Interviewer: What chemical problem does this site on the IS66 family insertion sequence element accessory protein TnpB pose?

Designer: It mixes greasy side chains with polar groups across a helix, a loop and nearby strands. A nanobody has to cover the hydrophobic surface while offering hydrogen bonds to the groups that lose their water. Every structure and binding effect here comes from a prediction model, with no laboratory test behind it.

Interviewer: The target sequence is: MILSSAIRAYVYAEAVDMRKSIDALGQIVAMSMGLNPLSGHVFVFIARRRDKAKLLVWDRHGFWVLYKRLERGRFADPARLAGNGIAMSELVAWLDGIDLSRVKRLPAVTASMVA

The starting nanobody is: QVQLQESGGGLVMTGGSLRLSCAVSGRTSSIFIMAWFRQAPGKEREFVSGMFWSTGLTYSADSVKDRFTISRDKTKNTVYLQMNSLKPEDTAVYYCAALLNPSAIYIQEVKEFDYWGQGTQVTVSS

This is the structural model for those sequences.
């Protein structure tokens, strides 16, 4: 069985006020990121001081928000993570304080050689 | 099997308003998102405004979010685009489009939309 999960995390590049509601965060996903907030993927929002993060996730019944506040230190700069999304393993590492810009990955293989 | 037909385009002066309509028929229960796109001469088709069909949540391109509003009639299968404070750069053919795949991730990209209307011309004169 090949791994069946394709869930990714999408990081919003700009700082966000952590007081924003679920609806306001969903609007940022749809309007500013151009992504589907109902897709089941994880959407990551970071406070200006990078001491707080909110993760927005749709399940079949509604939105969940996971909210983490660091009591010391800062999350690594999220700007380099914005774009096409990151693997959930990368999200977990980043939430644990790891600077992903200094981590080497196995190369992805593109299955497009027939055409 | 969704059919879309736009109407309401025309000529309008800068600063004016126009309301576009999109009649939606066929298997409308399959629709996830309805959206408006536009294409100016010599440019690529670009996203204008969209609405999640079941919830009514809307989203718009930054260039129009303060001036254009997408809406629908609850009793009809009709989607509207209210365009206010029109500018010459809003001149384009406007297209109504339907996205059916609830798992699509890129909800502002042309390639994600399954069904398209034939378009209605909007011309904003200086």
């Amino acid at each position: 069985m090949i791994l069946s999960s394709a869930i990714r995390a999408y990081v919003y590049a700009e700082a966000v006020d952590m007081r924003k509601s679920i609806d306001a965060l969903g609007q940022i996903v749809a309007m500013s990121m151009g992504l589907n907030p109902l897709s089941g993927h994880v959407f990551v929002f970071i406070a200006r001081r990078r001491d707080k993060a909110k993760l927005l996730v749709w399940d079949r019944h509604g939105f969940w928000v996971l909210y983490k506040r660091l009591e010391r230190g800062r999350f690594a700069d999220p700007a380099r993570l914005a774009g096409n999304g990151i693997a959930m393993s990368e999200l977990v590492a980043w939430l644990d304080g790891i600077d992903l810009s200094r981590v080497k990955r196995l190369p992805a293989v593109t299955a497009s050689m027939v055409a | 099997q969704v059919q879309l037909q736009e109407s309401g385009g025309g000529l309008v002066m800068t600063g004016g308003s126009l309301r576009l309509s999109c009649a939606v028929s066929g298997r409308t229960s399959s629709i996830f998102i309805m959206a408006w796109f536009r294409q100016a001469p010599g440019k690529e088709r670009e996203f204008v405004s969209g609405m999640f069909w079941s919830t009514g949540l809307t989203y718009s391109a930054d260039s129009v979010k303060d001036r254009f509003t997408i809406s629908r009639d609850k009793t009809k299968n009709t989607v509207y685009l209210q365009m206010n404070s029109l500018k010459p750069e809003d001149t384009a053919v406007y297209y109504c489009a339907a996205l059916l795949n609830p798992s699509a991730i890129y909800i502002q990209e042309v390639k994600e939309f399954d069904y398209w209307g034939q378009g209605t011309q909007v011309t904003v004169s200086s």

Numbering runs sequentially along each chain, without an antibody scheme. In the binder's CDR3, I107 rests against target A30, L35 and N36 and shares a backbone hydrogen bond with G34. Is the I107P design a stronger binder than its parent, the best design so far?

Designer: No, it is predicted to be far weaker, and no reliable bound arrangement emerges. Proline lacks an amide hydrogen and restricts the backbone, so it may distort the loop. The parent stays.

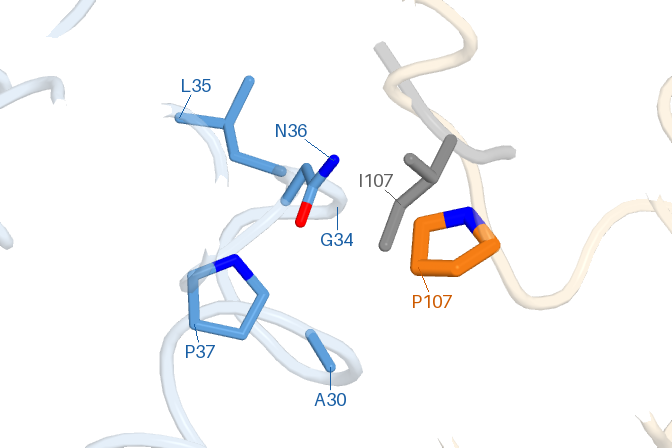
I107P is shown near target A30, G34, L35 and N36, with the old side chain gray, the new one orange and target residues blue. In every panel, a dashed line is a polar contact in that particular model; a bond that most other predictions lack is treated as absent in the text.

Interviewer: In CDR2, L57 touches target Q27, and Y59 covers target A30 and M31. Does binding get worse or better with L57I and Y59W?

Designer: Worse, the prediction says. W59 keeps those contacts and adds a hydrogen bond to the target A30 backbone, but I57 has no lasting contact. Branching nearer the backbone may cost it reach, though either edit could be responsible.

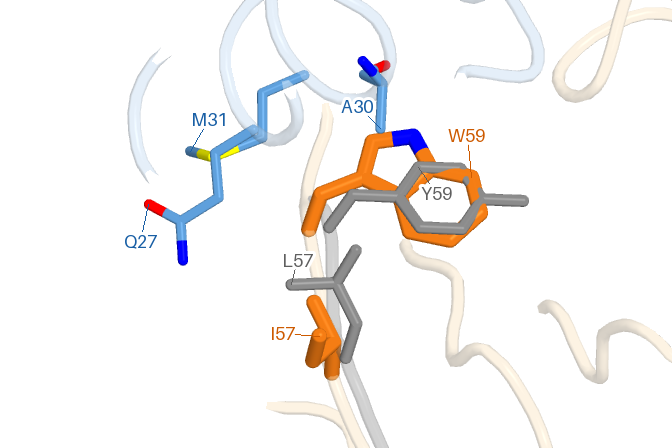
Y59W and L57I are shown with target Q27, A30 and M31.

Interviewer: F52 in CDR2 lies against target P37 and L38, and Y106 in CDR3 against target L35. Is a design with F52Y and Y106F going to bind worse?

Designer: Yes, far worse in the model, which cannot place the binder with confidence. One ring gains a hydroxyl and the other loses one. A hydroxyl beside target P37 and L38 could be costly to bury, but the effects are not separated.

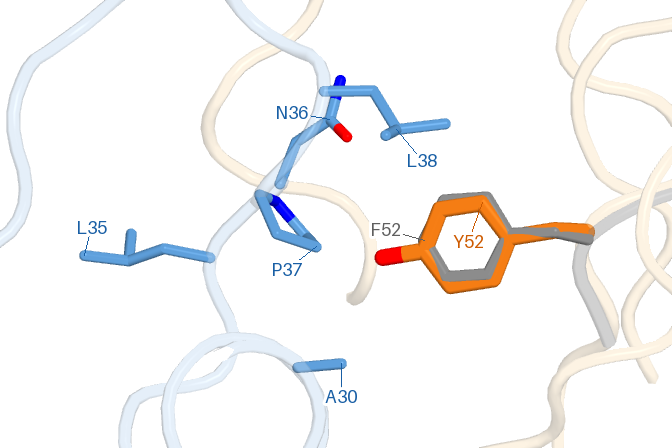
F52Y is shown with target N36, P37 and L38.

Interviewer: F32 in CDR1 contacts target N36 and L38, while the backbone of T58 in CDR2 hydrogen-bonds to target Q27. Would F32W with T58N be a gain or a loss?

Designer: A large predicted loss. Tryptophan may be too bulky there, but without a trustworthy complex there are no contacts to explain it.

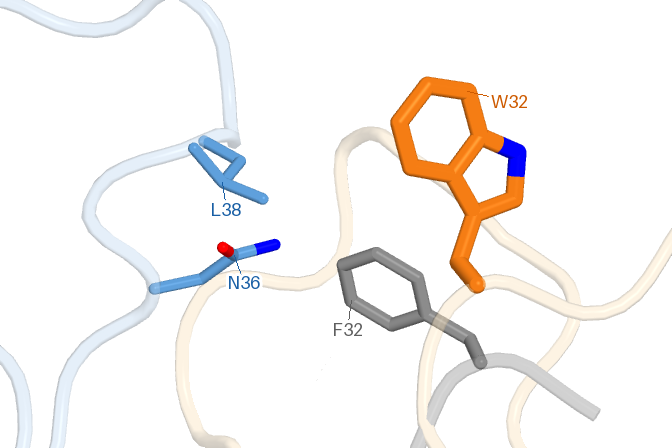
F32W is shown with target N36 and L38.

Interviewer: Binder T58 has that bond to target Q27, and Q108 in CDR3 hydrogen-bonds to the target backbone at A30 and M31 and touches G34. Explain what T58Y with Q108K does.

Designer: It enhances predicted binding, and this design becomes the parent. Y58 keeps the backbone bond, while K108 keeps the bond to target M31 and the contact with G34. No new contact appears, so the gain is unexplained and belongs to the pair.

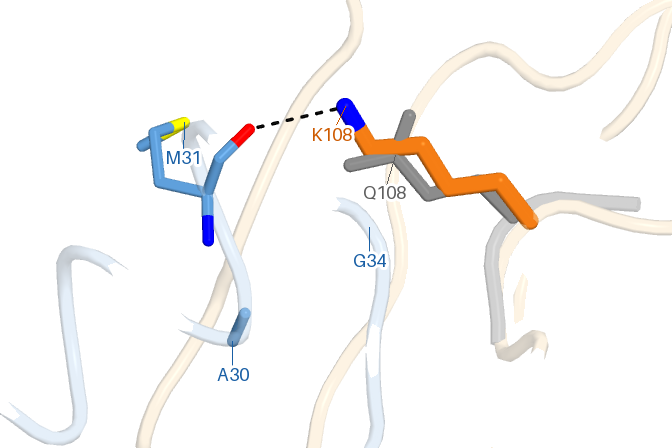
Q108K is shown with target A30, M31 and G34.

Interviewer: What's the likely effect of F52V alone, replacing the ring that meets target P37 and L38?

Designer: A loss in computed binding, so F52 stays. V52 makes no consistent contact. Valine is hydrophobic too, but apparently too short to reach the target loop.

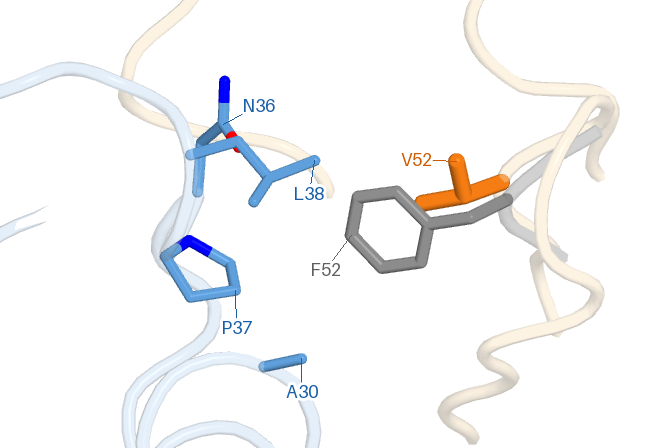
F52V is shown with target A30, P37 and L38.

Interviewer: G56 in CDR2 has no stable contact. I105 in CDR3 sits against target Y10, L35 and H41 and pairs backbones with N36. Is the design with G56H and I105L stronger than the parent?

Designer: Yes, it is predicted to be stronger, and both edits carry forward. H56 touches and hydrogen-bonds to target D23, whose carboxylate suits a histidine donor. L105 keeps the old contacts except target H41. Binder L57 and Y58 also settle against target Q27, and Y58 against M31. The wider CDR2 footprint may explain the gain, but neither edit is isolated.

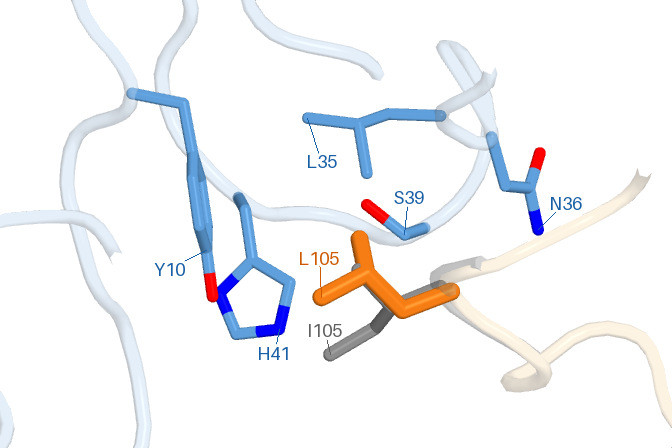
I105L is shown with target Y10, L35, N36 and H41.

Interviewer: Binder Y58 now leans on target Q27 and M31, and L105 on target Y10 and L35. Do Y58R and L105P make binding worse or better?

Designer: Far worse, by the prediction. Both backbone hydrogen bonds survive, but both side chains lose their packing, although framework K65 reaches target M31. This suggests that the backbone bonds need nonpolar contact around them.

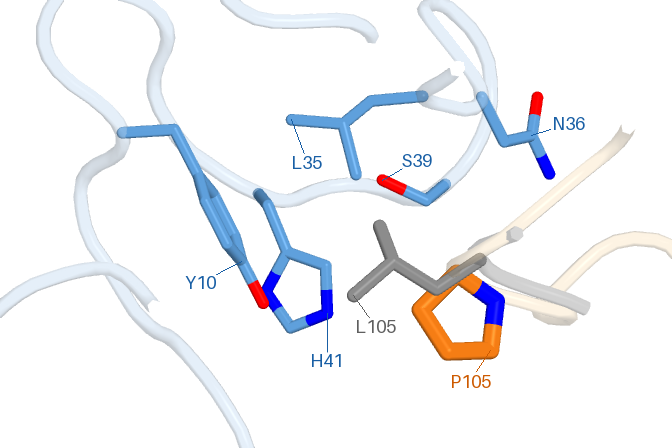
L105P is shown with target Y10, L35 and N36.

Interviewer: In this parent, F52 touches target A30, P37 and L38, and Y106 covers target L35. Will F52Q with Y106M bind worse?

Designer: Yes, it is expected to bind far worse. Q52 retains only target L38, and M106 just grazes target G34 and L35. Binder Y58 loses its packing, and I107 its packing against target G34. Flexible chains probably cover this hydrophobic surface less well than rings.

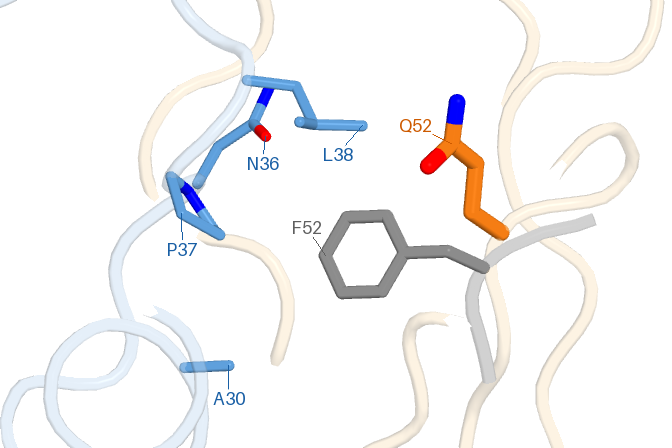
F52Q is shown with target A30, P37 and L38.

Interviewer: At those same two rings, would F52L with Y106D be a gain or a loss?

Designer: A large computed loss. L52 reaches only target L38, D106 hardly meets target G34 and L35, and binder Y58 again loses its packing. Leucine covers less than phenylalanine, and a carboxylate is presumably a poor neighbor for target L35.

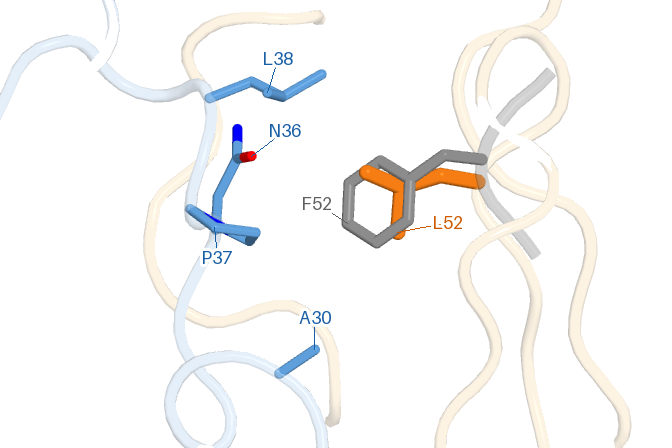
F52L is shown with target A30, P37 and L38.

Interviewer: Binder F32 meets target N36 and L38, and Y58 meets target Q27 and M31. Explain what F32L with Y58T does.

Designer: It impairs modelled binding. L32 only brushes its partners, and T58 keeps just the backbone bond. Both smaller side chains seem to leave surface uncovered, so either could contribute.

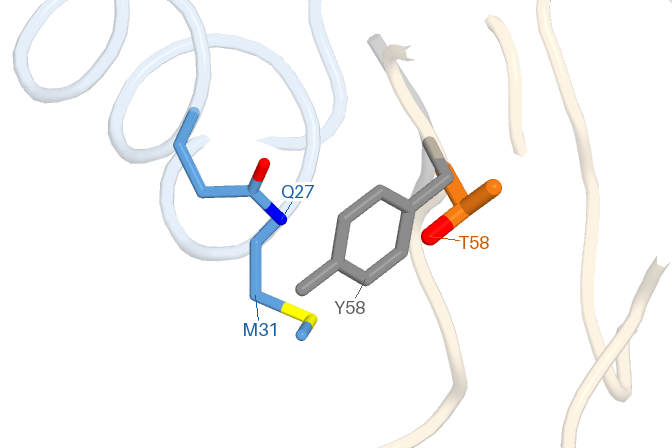
Y58T is shown with target Q27 and M31.

Interviewer: What's the likely effect of Y58W alone, replacing the tyrosine over target Q27 and M31?

Designer: No real change is predicted, so the parent keeps Y58. W58 holds the backbone bond to target Q27 and the packing against M31. Binder positions 57 and 58 stop packing against target Q27, as does I107 against target G34. Another aromatic ring appears tolerable despite those losses.

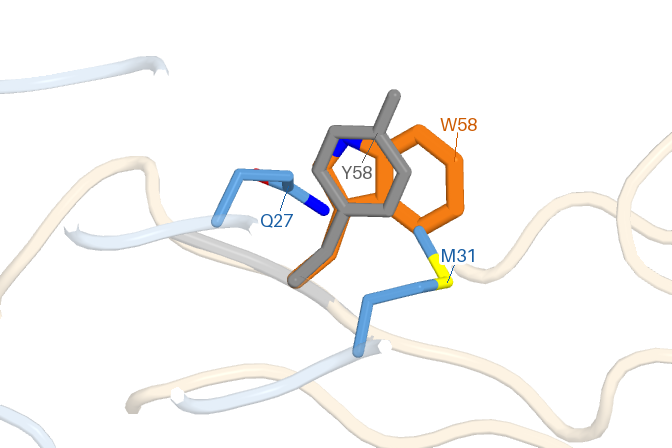
Y58W is shown with target Q27 and M31.

Interviewer: Take that tyrosine again, along with binder L105, which contacts target Y10 and L35. Is the design with Y58T and L105R stronger than the parent?

Designer: No, far weaker in the prediction. T58 scarcely reaches target Q27, and R105 keeps only the backbone bond to target N36. Binder K65 picks up target M31, while I107 loses its packing against target G34. A charged side chain probably suits the hydrophobic patch poorly, though the lost tyrosine may matter too.

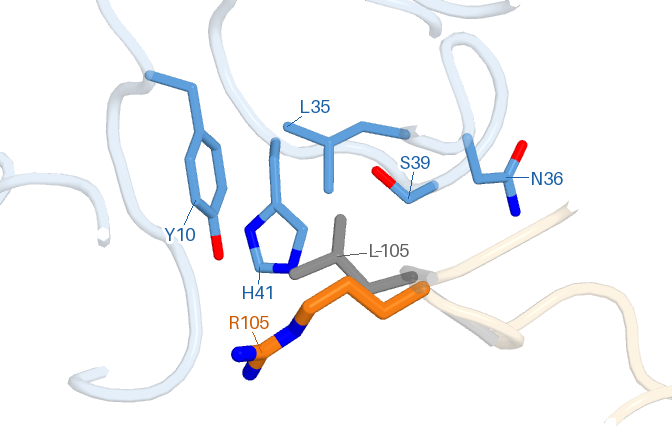
L105R is shown with target Y10, L35 and N36.

Interviewer: Binder L57 touches only target Q27. Does binding get worse or better with L57F?

Designer: Better, according to the model, and this becomes the parent. F57 spans target D23, G26, Q27, P37, L38 and F63. Its broad ring seems to fill a recess where helix, loop and strand meet, and this single edit earns the credit. Binder F52 also gains target N36, and L105 regains target H41. The gain comes despite I107 losing target A30 and its backbone bond to G34, and K108 losing its bond to target M31.

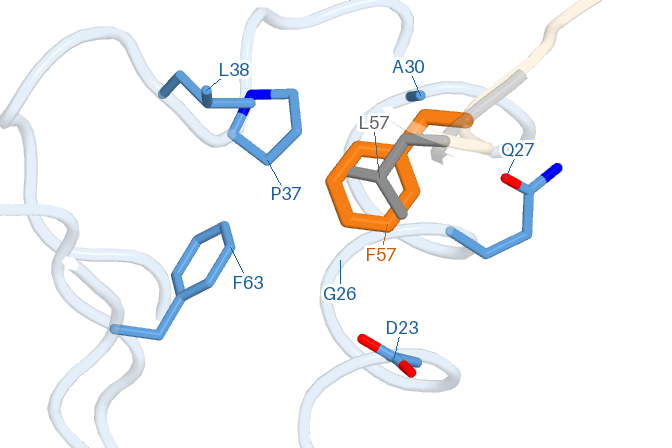
L57F is shown with target D23, G26, Q27, P37, L38 and F63.

Interviewer: Binder F52 now contacts target N36, P37 and L38, while K108 only skims target M31 and G34. Is F52L with K108Q going to bind worse?

Designer: Yes, predicted binding is worse. L52 holds only target P37, and Q108 lightly brushes target G34. Since K108 makes so little contact in the parent, the missing ring is the likelier cause, in line with F52V.

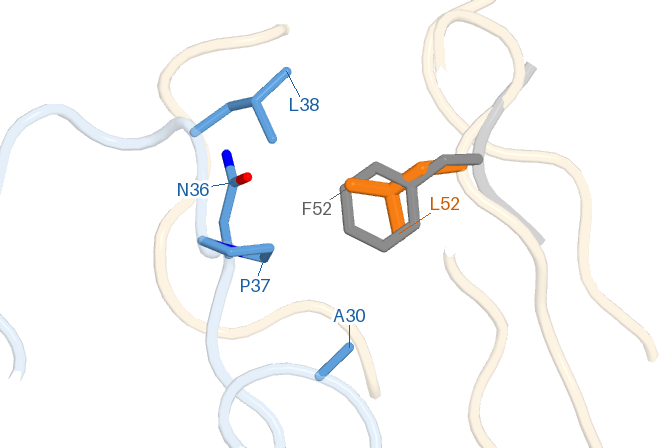
F52L is shown with target N36, P37 and L38.

Interviewer: In CDR3, the P102 backbone hydrogen-bonds to target N36, and L105 nestles against target Y10, L35 and H41. Would P102E with L105W be a gain or a loss?

Designer: A large loss, as modelled. W105 adds target S39 and F43, and binder F47, F57 and S60 gain contacts on the target helix. But E102 makes no steady contact, F32 loses target N36 and L38, and F52 loses target P37. The bulky ring or the missing proline may shift the binder, so extra contacts in one place can come at a cost elsewhere.

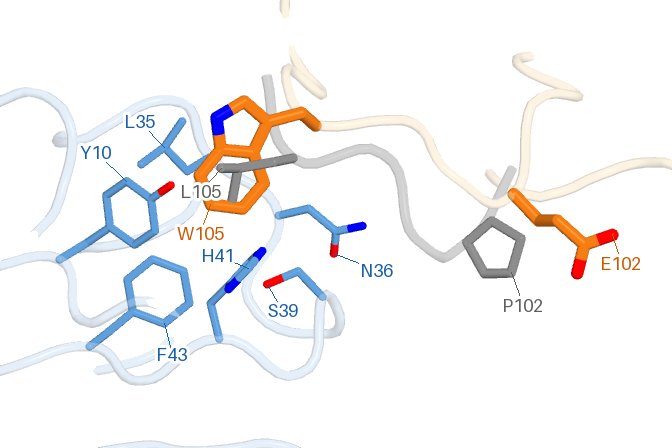
L105W and P102E are shown with target Y10, L35, N36, S39, H41 and F43.

Interviewer: Binder H56 rests on target D23, and Y59 on target A30 and M31. What's the likely effect of H56Q with Y59N?

Designer: A loss in predicted binding, so the parent stands. Q56 hydrogen-bonds to target D23, while N59 keeps the packing and bonds to the target A30 backbone. Binder K65 gains target M31, and F57 loses target L38. The contacts don't clearly explain the result, though new hydrogen bonds may barely repay the cost of shedding water.

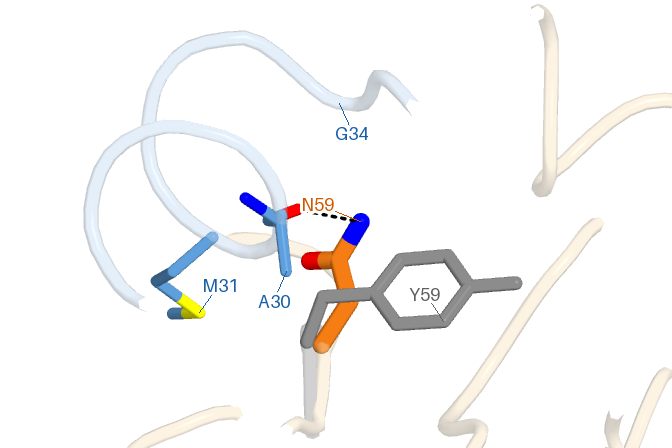
Y59N is shown with target A30, M31 and G34.

Interviewer: Which design is best overall?

Designer: The one carrying G56H, L57F, T58Y, I105L and Q108K. It is predicted to bind far better than the start, with a confidently modelled interface.

Its sequence is: QVQLQESGGGLVMTGGSLRLSCAVSGRTSSIFIMAWFRQAPGKEREFVSGMFWSTHFYYSADSVKDRFTISRDKTKNTVYLQMNSLKPEDTAVYYCAALLNPSALYIKEVKEFDYWGQGTQVTVSS

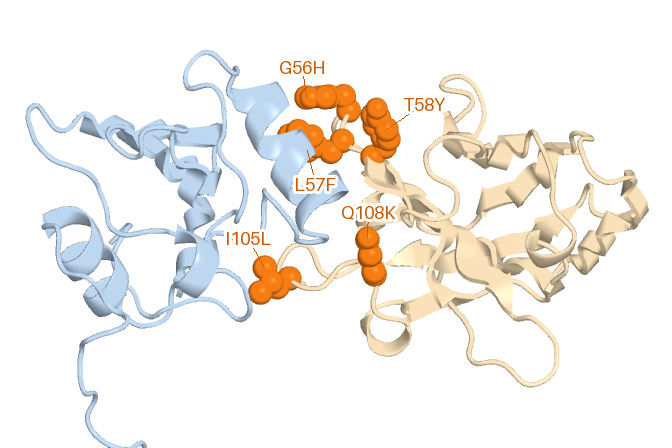
The whole final complex is shown with the target pale blue, the binder pale orange and the side chains that differ from the start as orange spheres.

Interviewer: What does this target want from a binder?

Designer: The predictions favor aromatic and aliphatic cover around backbone hydrogen bonds. The clearest evidence is for phenylalanine at binder position 52, over target P37 and L38, and at 57, reaching from the target helix to F63. At binder position 58, tyrosine and tryptophan serve about equally over target M31.

In CDR3, the backbones of P102, A104 and L105 hold target N36, while L105, Y106 and I107 surround target L35. Paired edits suggest, less firmly, keeping leucine or isoleucine at binder position 105, along with F32, H56, Y59 and Y106. K108 ends up with little contact.

The predictions disfavor shrinking binder F52 or putting proline at 107. Designs with proline, arginine or tryptophan at 105, or with rings traded for small polar side chains, also fare poorly, though always alongside a second edit.